# Side-chain swaps in a minibinder against glutathione peroxidase

The starting design is a 74-residue minibinder that lays two helices and their connecting loop against glutathione peroxidase, at a site made mostly of loops. All structures here are predicted, and every binding outcome is computed from them rather than measured.

Target sequence: MSKFYALKAQTKSGADFPFSDLKGKVVIIVNTATKCGLTQSGLSGLEELYKKYHADGLEIIGFPCNQFLNQNPETDEEGENFCKLNYGVTFPFMKKCEVNGPNTHPVFDYLKNEKPGIFGLTRIKWNFTKFLIDKEGNVVERYSPSTNPAKLEPKIKELLKA

Starting binder: GLSDEEKHYIYAFRMIQYAYEQVERVGREMGATRVNKKIVNEMMDELQEMLAKRAPRKDVKRTMDRHLRRLRAQ

Structure prediction before any mutation:
């Protein structure tokens, strides 16, 4: 049993979202921002994957994060509404969190240690870092901020078939 | 047509990417296990703070170069 399924996050209302609900799904976890230069391509690209593969078992969960030059200043409700209205996003967002430093969200602490970046550096580099998790809860890949979501598609298809 | 704010965010992102590229270069020169992660994290924390405060570009570059020298001295 993967430790990934023992994790949880909170929705904007504070309700628990247990990751045990993600068993059997391919999952993308992503830290997001509303005012980043990557926001349009990041959110639109993720939404295209979501619409295409959600019925086949893909889940995408956004974690708003304000740690990269304060590019997500909105409240959780304001930020979610912004993403829906401007980019047509339909995948869920959790409560705003930190991904680096002493108050790192437990989900990101787990993910970054399971799939470090270069030279074992765990630090999240910027907005729109993406983690891909297979149907058994294994963290299979970390994707850089500059990686277009469309480039994840071949691996998503592979993992969904497994 | 980009606003001053948009130009700054593009610049800031490029500077952060460049800093990580320089860390990669140091790692290729010294060996991956020899890269001191504490120094990398200190550099990235300081650069992000300076960029958020819109420090002069020359000061950002000088700070990055200082930390890269520290990294090579390991």
């Amino acid at each position: 049993m993967s430790k990934f399924y023992a994790l949880k996050a909170q929705t904007k209302s504070g309700a628990d979202f247990p990751f045990s609900d993600l068993k059997g799904k391919v999952v993308i976890i992503v830290n997001t921002a509303t005012k980043c230069g990557l926001t349009q391509s990041g959110l639109s690209g993720l939404e295209e994957l979501y619409k295409k593969y959600h019925a086949d078992g893909l889940e995408i969960i956004g974690f708003p994060c304000n740690q990269f030059l304060n590019q997500n200043p909105e409240t959780d409700e304001e930020g979610e509404n912004f993403c829906k209205l401007n980019y047509g996003v339909t995948f869920p967002f959790m409560k705003k969190c930190e991904v680096n430093g002493p108050n790192t969200h437990p989900v990101f602490d787990y993910l970054k240690n399971e799939k470090p970046g270069i030279f074992g550096l765990t630090r999240i580099k910027w907005n729109f870092t993406k983690f891909l998790i297979d149907k058994e809860g294994n963290v299979v890949e970390r994707y850089s901020p500059s990686t277009n979501p469309a480039k994840l598609e071949p691996k998503i298809k592979e993992l969904l078939k497994a | 047509g980009l606003s001053d704010e948009e130009k700054h965010y593009i610049y800031a992102f490029r500077m952060i990417q460049y800093a990580y590229e320089q860390v990669e270069r140091v790692g290729r020169e010294m060996g991956a296990t020899r890269v001191n992660k504490k120094i990398v994290n200190e550099m990235m924390d300081e650069l992000q703070e300076m960029l958020a405060k819109r420090a002069p570009r020359k000061d950002v570059k000088r700070t990055m170069d200082r930390h890269l020298r520290r990294l090579r001295a390991q």

On the binder's first helix, Y9 rests against target L69 and Q71, while F13 and I16 meet target W126. Binder A32 and V35, in the loop, cover target F119. Target R123 draws both helices together, with hydrogen bonds to binder Y20 and Q48, a salt bridge to D45 and packing from M44.

Each mutant carries one swap and is compared with the parent sequence, meaning the best design up to that point.

## 1. D45E

Within the binder, the D45E change decreases its predicted affinity for the target. Aspartate and glutamate both form a salt bridge from the second helix to target R123, so the contacts do not explain the drop. The longer side chain may simply cost more to hold still. D45 stays.

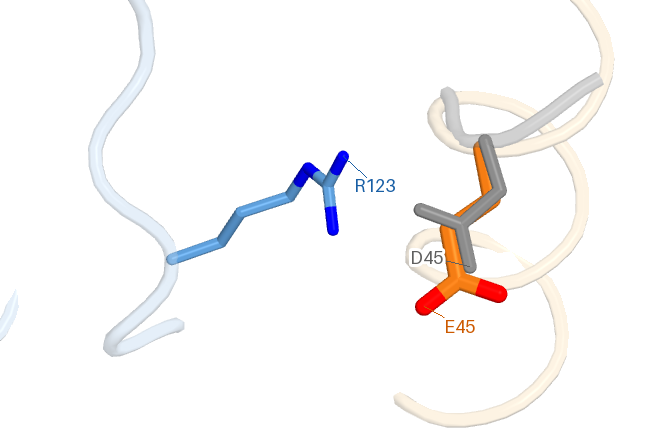
D45E beside target R123, with the old side chain gray, the new one orange and the target residue blue. Each close-up shows one of several predicted models, with close polar atoms joined by dashes; the text follows the consensus of the predictions, so the two can differ.

## 2. A32K

Variant A32K on the binder has increased computed affinity relative to the parent sequence. Lysine only grazes target F119, which alanine lay against, but its neighbors gain: binder E24 reaches F119, and binder V35 adds a backbone-to-backbone hydrogen bond with F119 and contact with target L121. The benefit probably comes from a better-seated binder loop. A32K is carried forward.

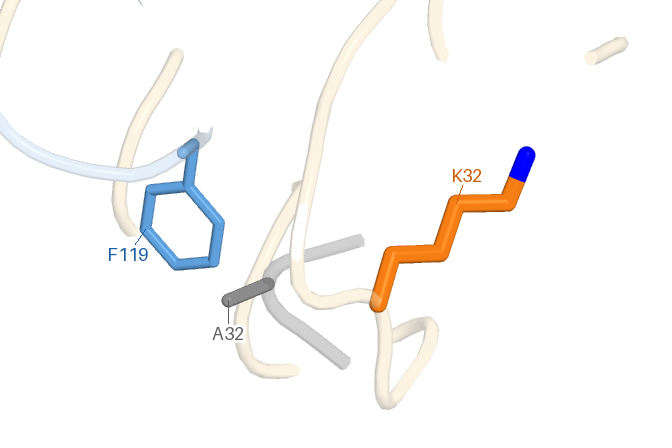
A32K in the binder loop, with target F119.

## 3. K37Y

The K37Y variant shows much poorer predicted binding. Lysine, on the second helix, lightly brushes target G120, L121 and T122, whereas tyrosine brushes only L121. Farther along, binder Q48 and L51 lose their packing against target F68 and L69, suggesting that the ring shifts the helix. The parent keeps K37.

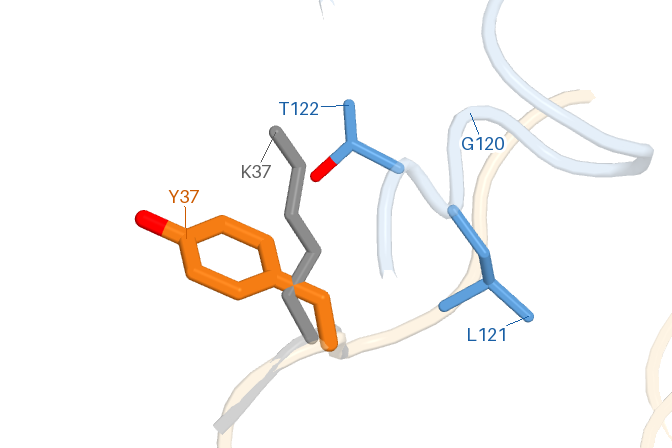
K37Y with target G120, L121 and T122.

## 4. R34P

Assessed for binding to the target, the R34P mutant is predicted to bind far less strongly than the parent sequence. Arginine makes only glancing contact with target F119 and G120, and proline makes none that lasts. Next door, binder V35 loses its backbone bond to F119 and its contact with target L121, while binder N41 loses a hydrogen bond to target R123. Proline's restricted backbone likely distorts the loop, and the swap is dropped.

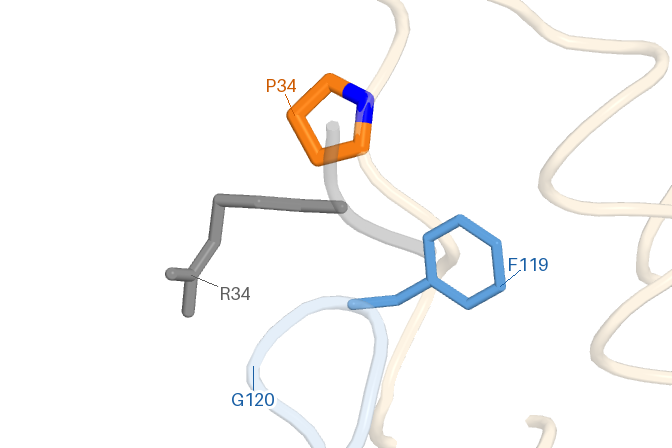
R34P with target F119 and G120.

## 5. A12S

The binder with A12S is expected to bind the target about as avidly as the parent sequence. Alanine, on the first helix, skims target L69 and W126, and serine skims only L69. Binder Y9 gains a hydrogen bond and packing with W126 as binder L51 leaves L69, changes that may offset each other. A12 is retained.

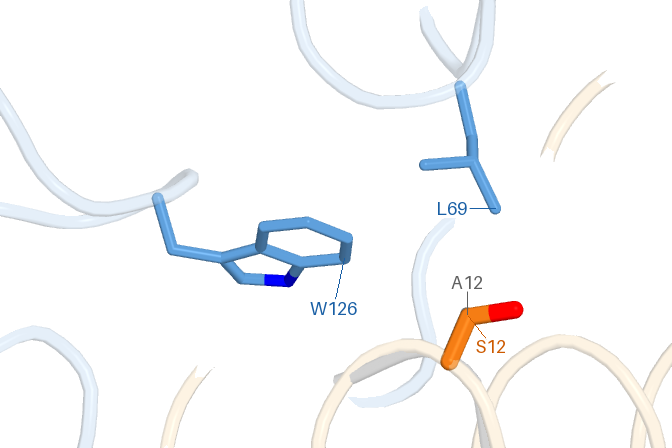
A12S with target L69 and W126.

## 6. V23A

The predicted consequence of V23A is weakened binding. Valine just reaches target L121 from the first helix, while alanine has no persistent target contact. Binder Y20 now leans against target L121 and R123 but gives up its hydrogen bond to R123. Valine may therefore matter by positioning Y20, about a helical turn away. V23 stays.

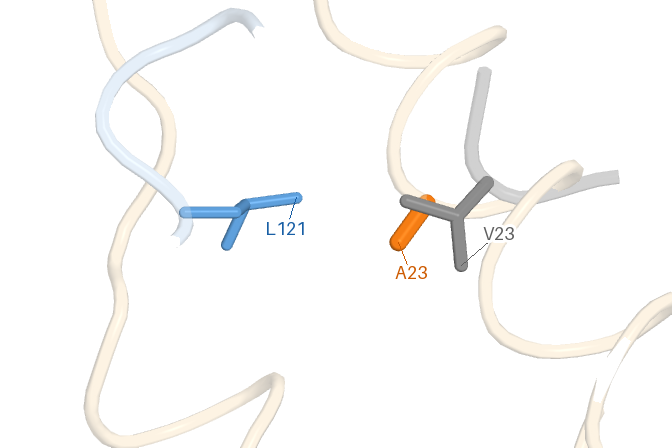
V23A with target L121.

## 7. Q48R

Within the binder, the Q48R change greatly decreases its modelled affinity for the target. Glutamine, on the second helix, hydrogen-bonds to target R123 and the backbone of Q67 while lying against F68. Arginine loses all of this and puts a positive charge beside R123, which also loses its bond to binder Y20 and its packing with M44. Repulsion is a likely cause, and the swap is discarded.

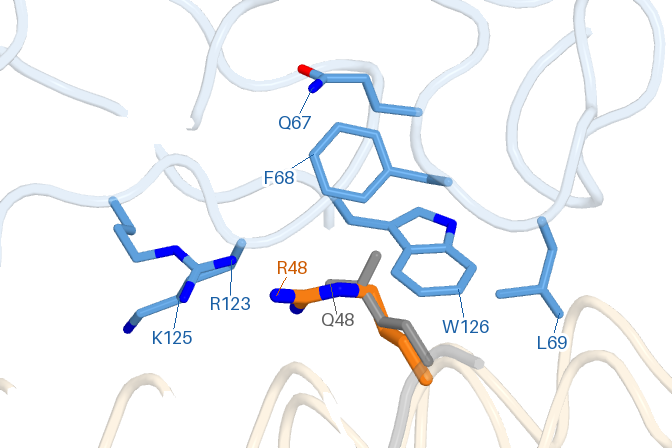
Q48R with target Q67, F68, L69, R123, K125 and W126.

## 8. M44W

For binder variant M44W, predicted affinity is sharply decreased relative to the parent sequence. Both side chains lie against target R123, but the binder loses Y20's hydrogen bond to R123, E24's salt bridge to target K125 and V35's backbone bond to target F119. The bulky indole plausibly pushes the partners out of register. M44 stays.

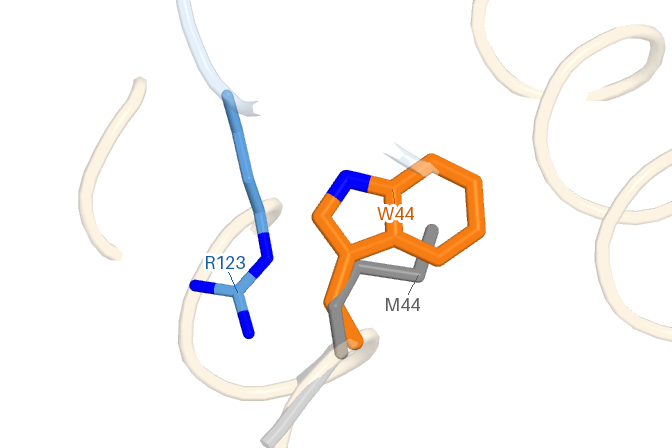
M44W with target R123.

## 9. A12W

The A12W variant shows far poorer computed binding. Tryptophan presses against target L69 and W126, which alanine only skimmed. However, binder N41 loses its bond to target R123, and binder Q48 loses its hold on target Q67 and F68. Since serine is tolerated, size seems to be the problem. The parent keeps alanine.

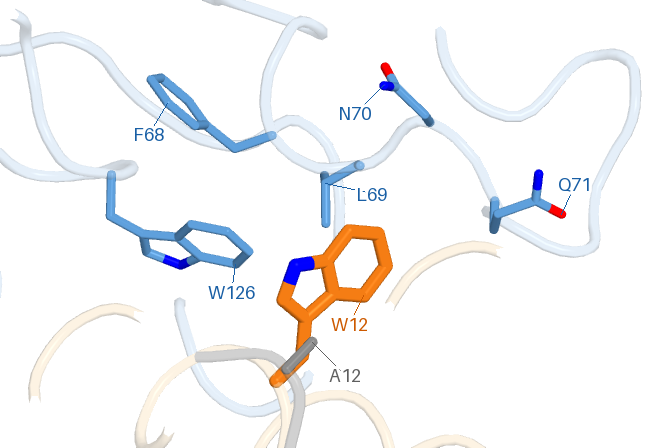
A12W with target F68, L69, N70, Q71 and W126.

## 10. M44Q

The M44Q mutant is predicted to bind the target less strongly than the parent sequence. Glutamine keeps methionine's contact with target R123 and adds hydrogen bonds to it and to the backbone of target K125. Yet binder Y20 and E24 lose their polar links to those same residues, and binder Q48 leaves target F68. The new bonds appear to displace more useful ones, and the swap is not kept.

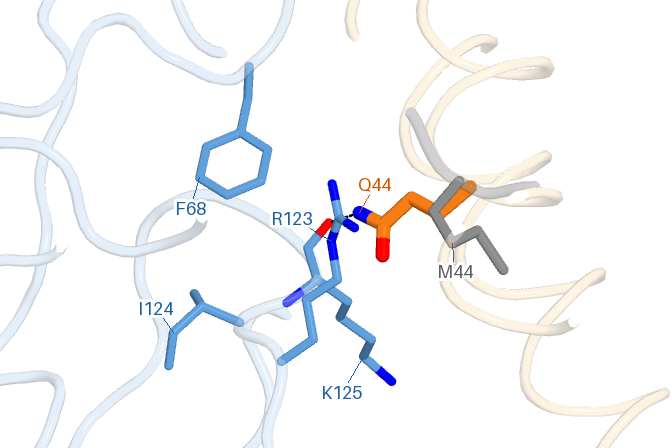
M44Q with target F68, R123, I124 and K125.

## 11. F13P

The binder with F13P is expected to bind less avidly than the parent sequence. Phenylalanine spans target L38 and W126, while proline reaches only W126. Binder Y9 and L51 also slip off target L69, and binder N41 loses its bond to target R123. Lost hydrophobic surface and proline's tendency to disrupt a helix could both contribute. F13 stays.

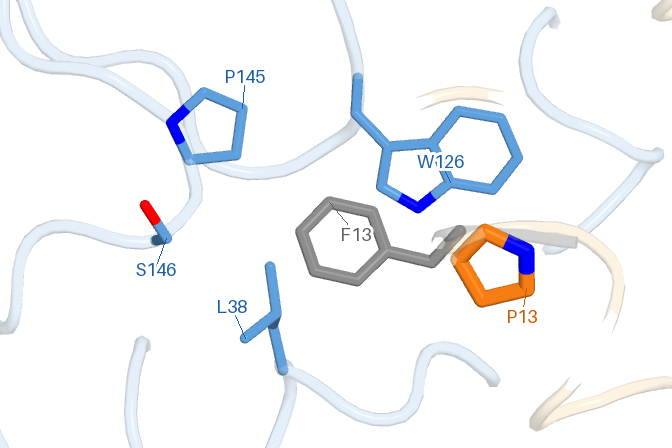
F13P with target L38, W126, P145 and S146.

## 12. M44V

The computed consequence of M44V is weakened binding. Valine, like methionine, touches target R123, but binder Q48 loses its bond to R123 and its contact with target F68, and binder L51 leaves target L69. With tryptophan and glutamine also falling short, this position seems to suit a slender, flexible, nonpolar side chain. Methionine remains.

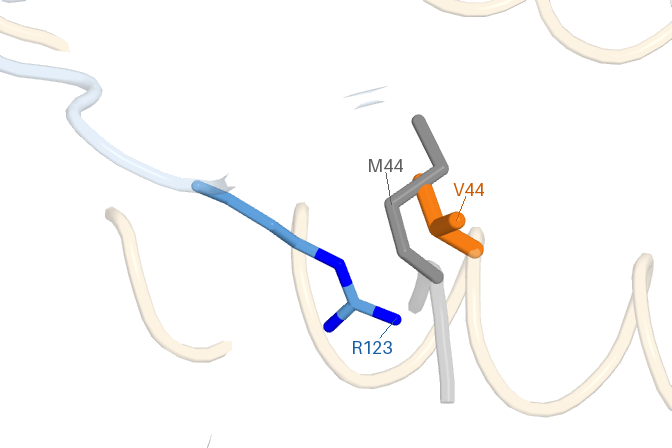
M44V with target R123.

## 13. Q48W

Within the binder, the Q48W change steeply decreases its predicted affinity. Tryptophan spreads over target F68, L69 and W126 but forfeits glutamine's hydrogen bonds to target Q67 and R123, and binder Y20's bond to R123 goes too. Arginine lost the same bonds, which suggests that they matter more here than added hydrophobic contact. Q48 stays.

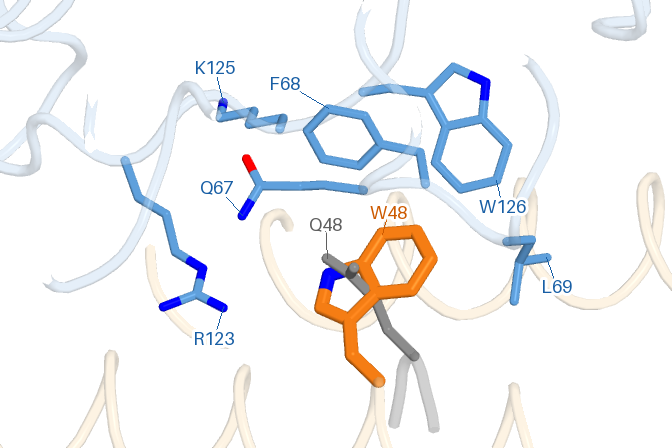
Q48W with target Q67, F68, L69, R123, K125 and W126.

## 14. Y9R

Variant Y9R on the binder has increased modelled affinity relative to the parent sequence. Where tyrosine rested on target L69 and Q71, arginine lies along target K35 and hydrogen-bonds to its backbone. Both are positively charged, but a backbone carbonyl can accept a bond whatever its side chain carries. This new anchor probably explains the gain, and Y9R joins A32K in the parent.

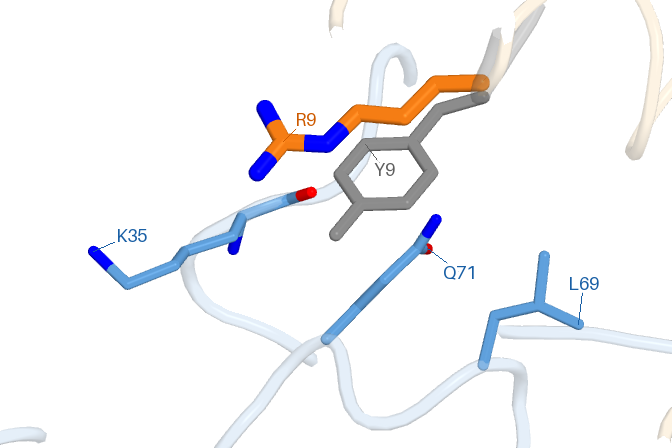
Y9R with target K35, L69 and Q71.

## 15. R9Q

The R9Q variant shows essentially unchanged predicted binding. Glutamine loses arginine's packing against target K35 but keeps the hydrogen bond to its backbone. That points to the bond, more than the positive charge, as the useful feature. The parent retains R9.

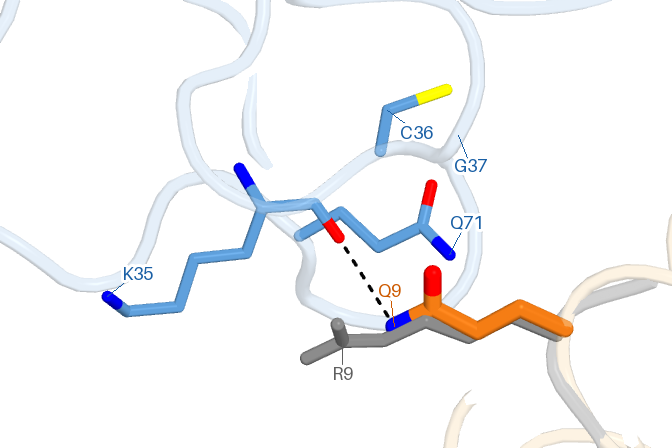
R9Q with target K35, C36, G37 and Q71.

## 16. K37E

Assessed against the target, the K37E mutant is predicted to bind more strongly than the parent sequence. In this parent, lysine rests against target L121. Glutamate keeps that contact, adds target T122, and hydrogen-bonds to the T122 side chain and the backbones of T122 and R123. A carboxylate can accept several bonds at once, as neither lysine nor tyrosine readily can, which likely suits this loop. K37E is kept.

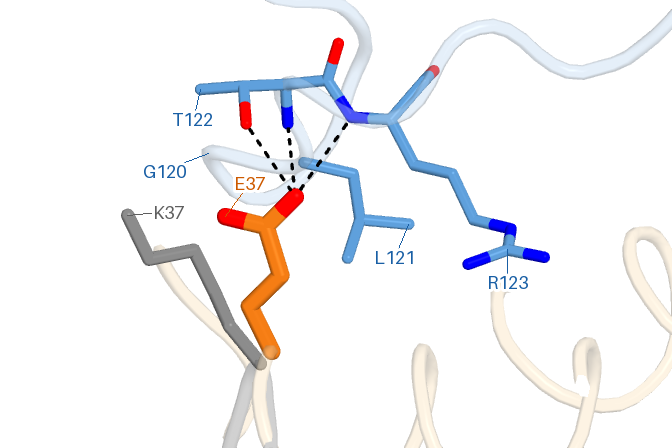
K37E with target G120, L121, T122 and R123.

## The best design and what the target wants

The best design combines Y9R, A32K and K37E, and its predicted binding is far better than that of the start.

Final binder: GLSDEEKHRIYAFRMIQYAYEQVERVGREMGKTRVNEKIVNEMMDELQEMLAKRAPRKDVKRTMDRHLRRLRAQ

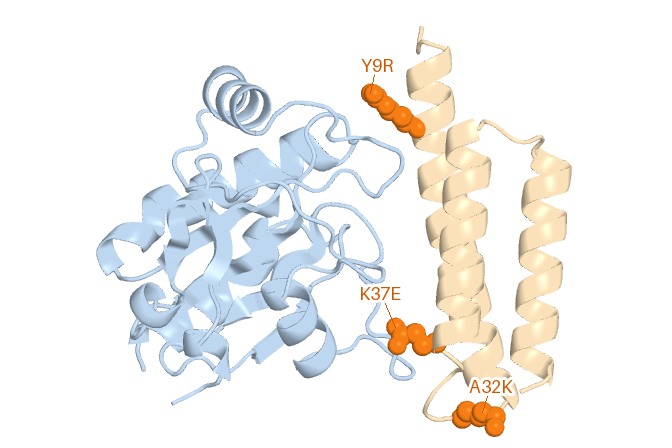
The final complex, with the target pale blue, the binder pale orange and the side chains from Y9R, A32K and K37E as orange spheres.

The predictions favor a binder that surrounds target R123, with hydrogen bonds from Y20, N41 and Q48, a short acid at 45 and methionine at 44. They also reward bonds to the target's exposed backbone, from a long donor such as arginine or glutamine at binder position 9, glutamate at 37, and the backbone of V35, apparently helped by lysine at 32. Among the binder's nonpolar residues, they favor keeping F13 over target L38 and W126, and V23 near Y20.

They disfavor large rings at binder positions 12, 37, 44 and 48, proline at 13 or 34, and a positive charge at 48 beside target R123. Above all, they favor added contacts that leave the hydrogen bonds around R123 intact.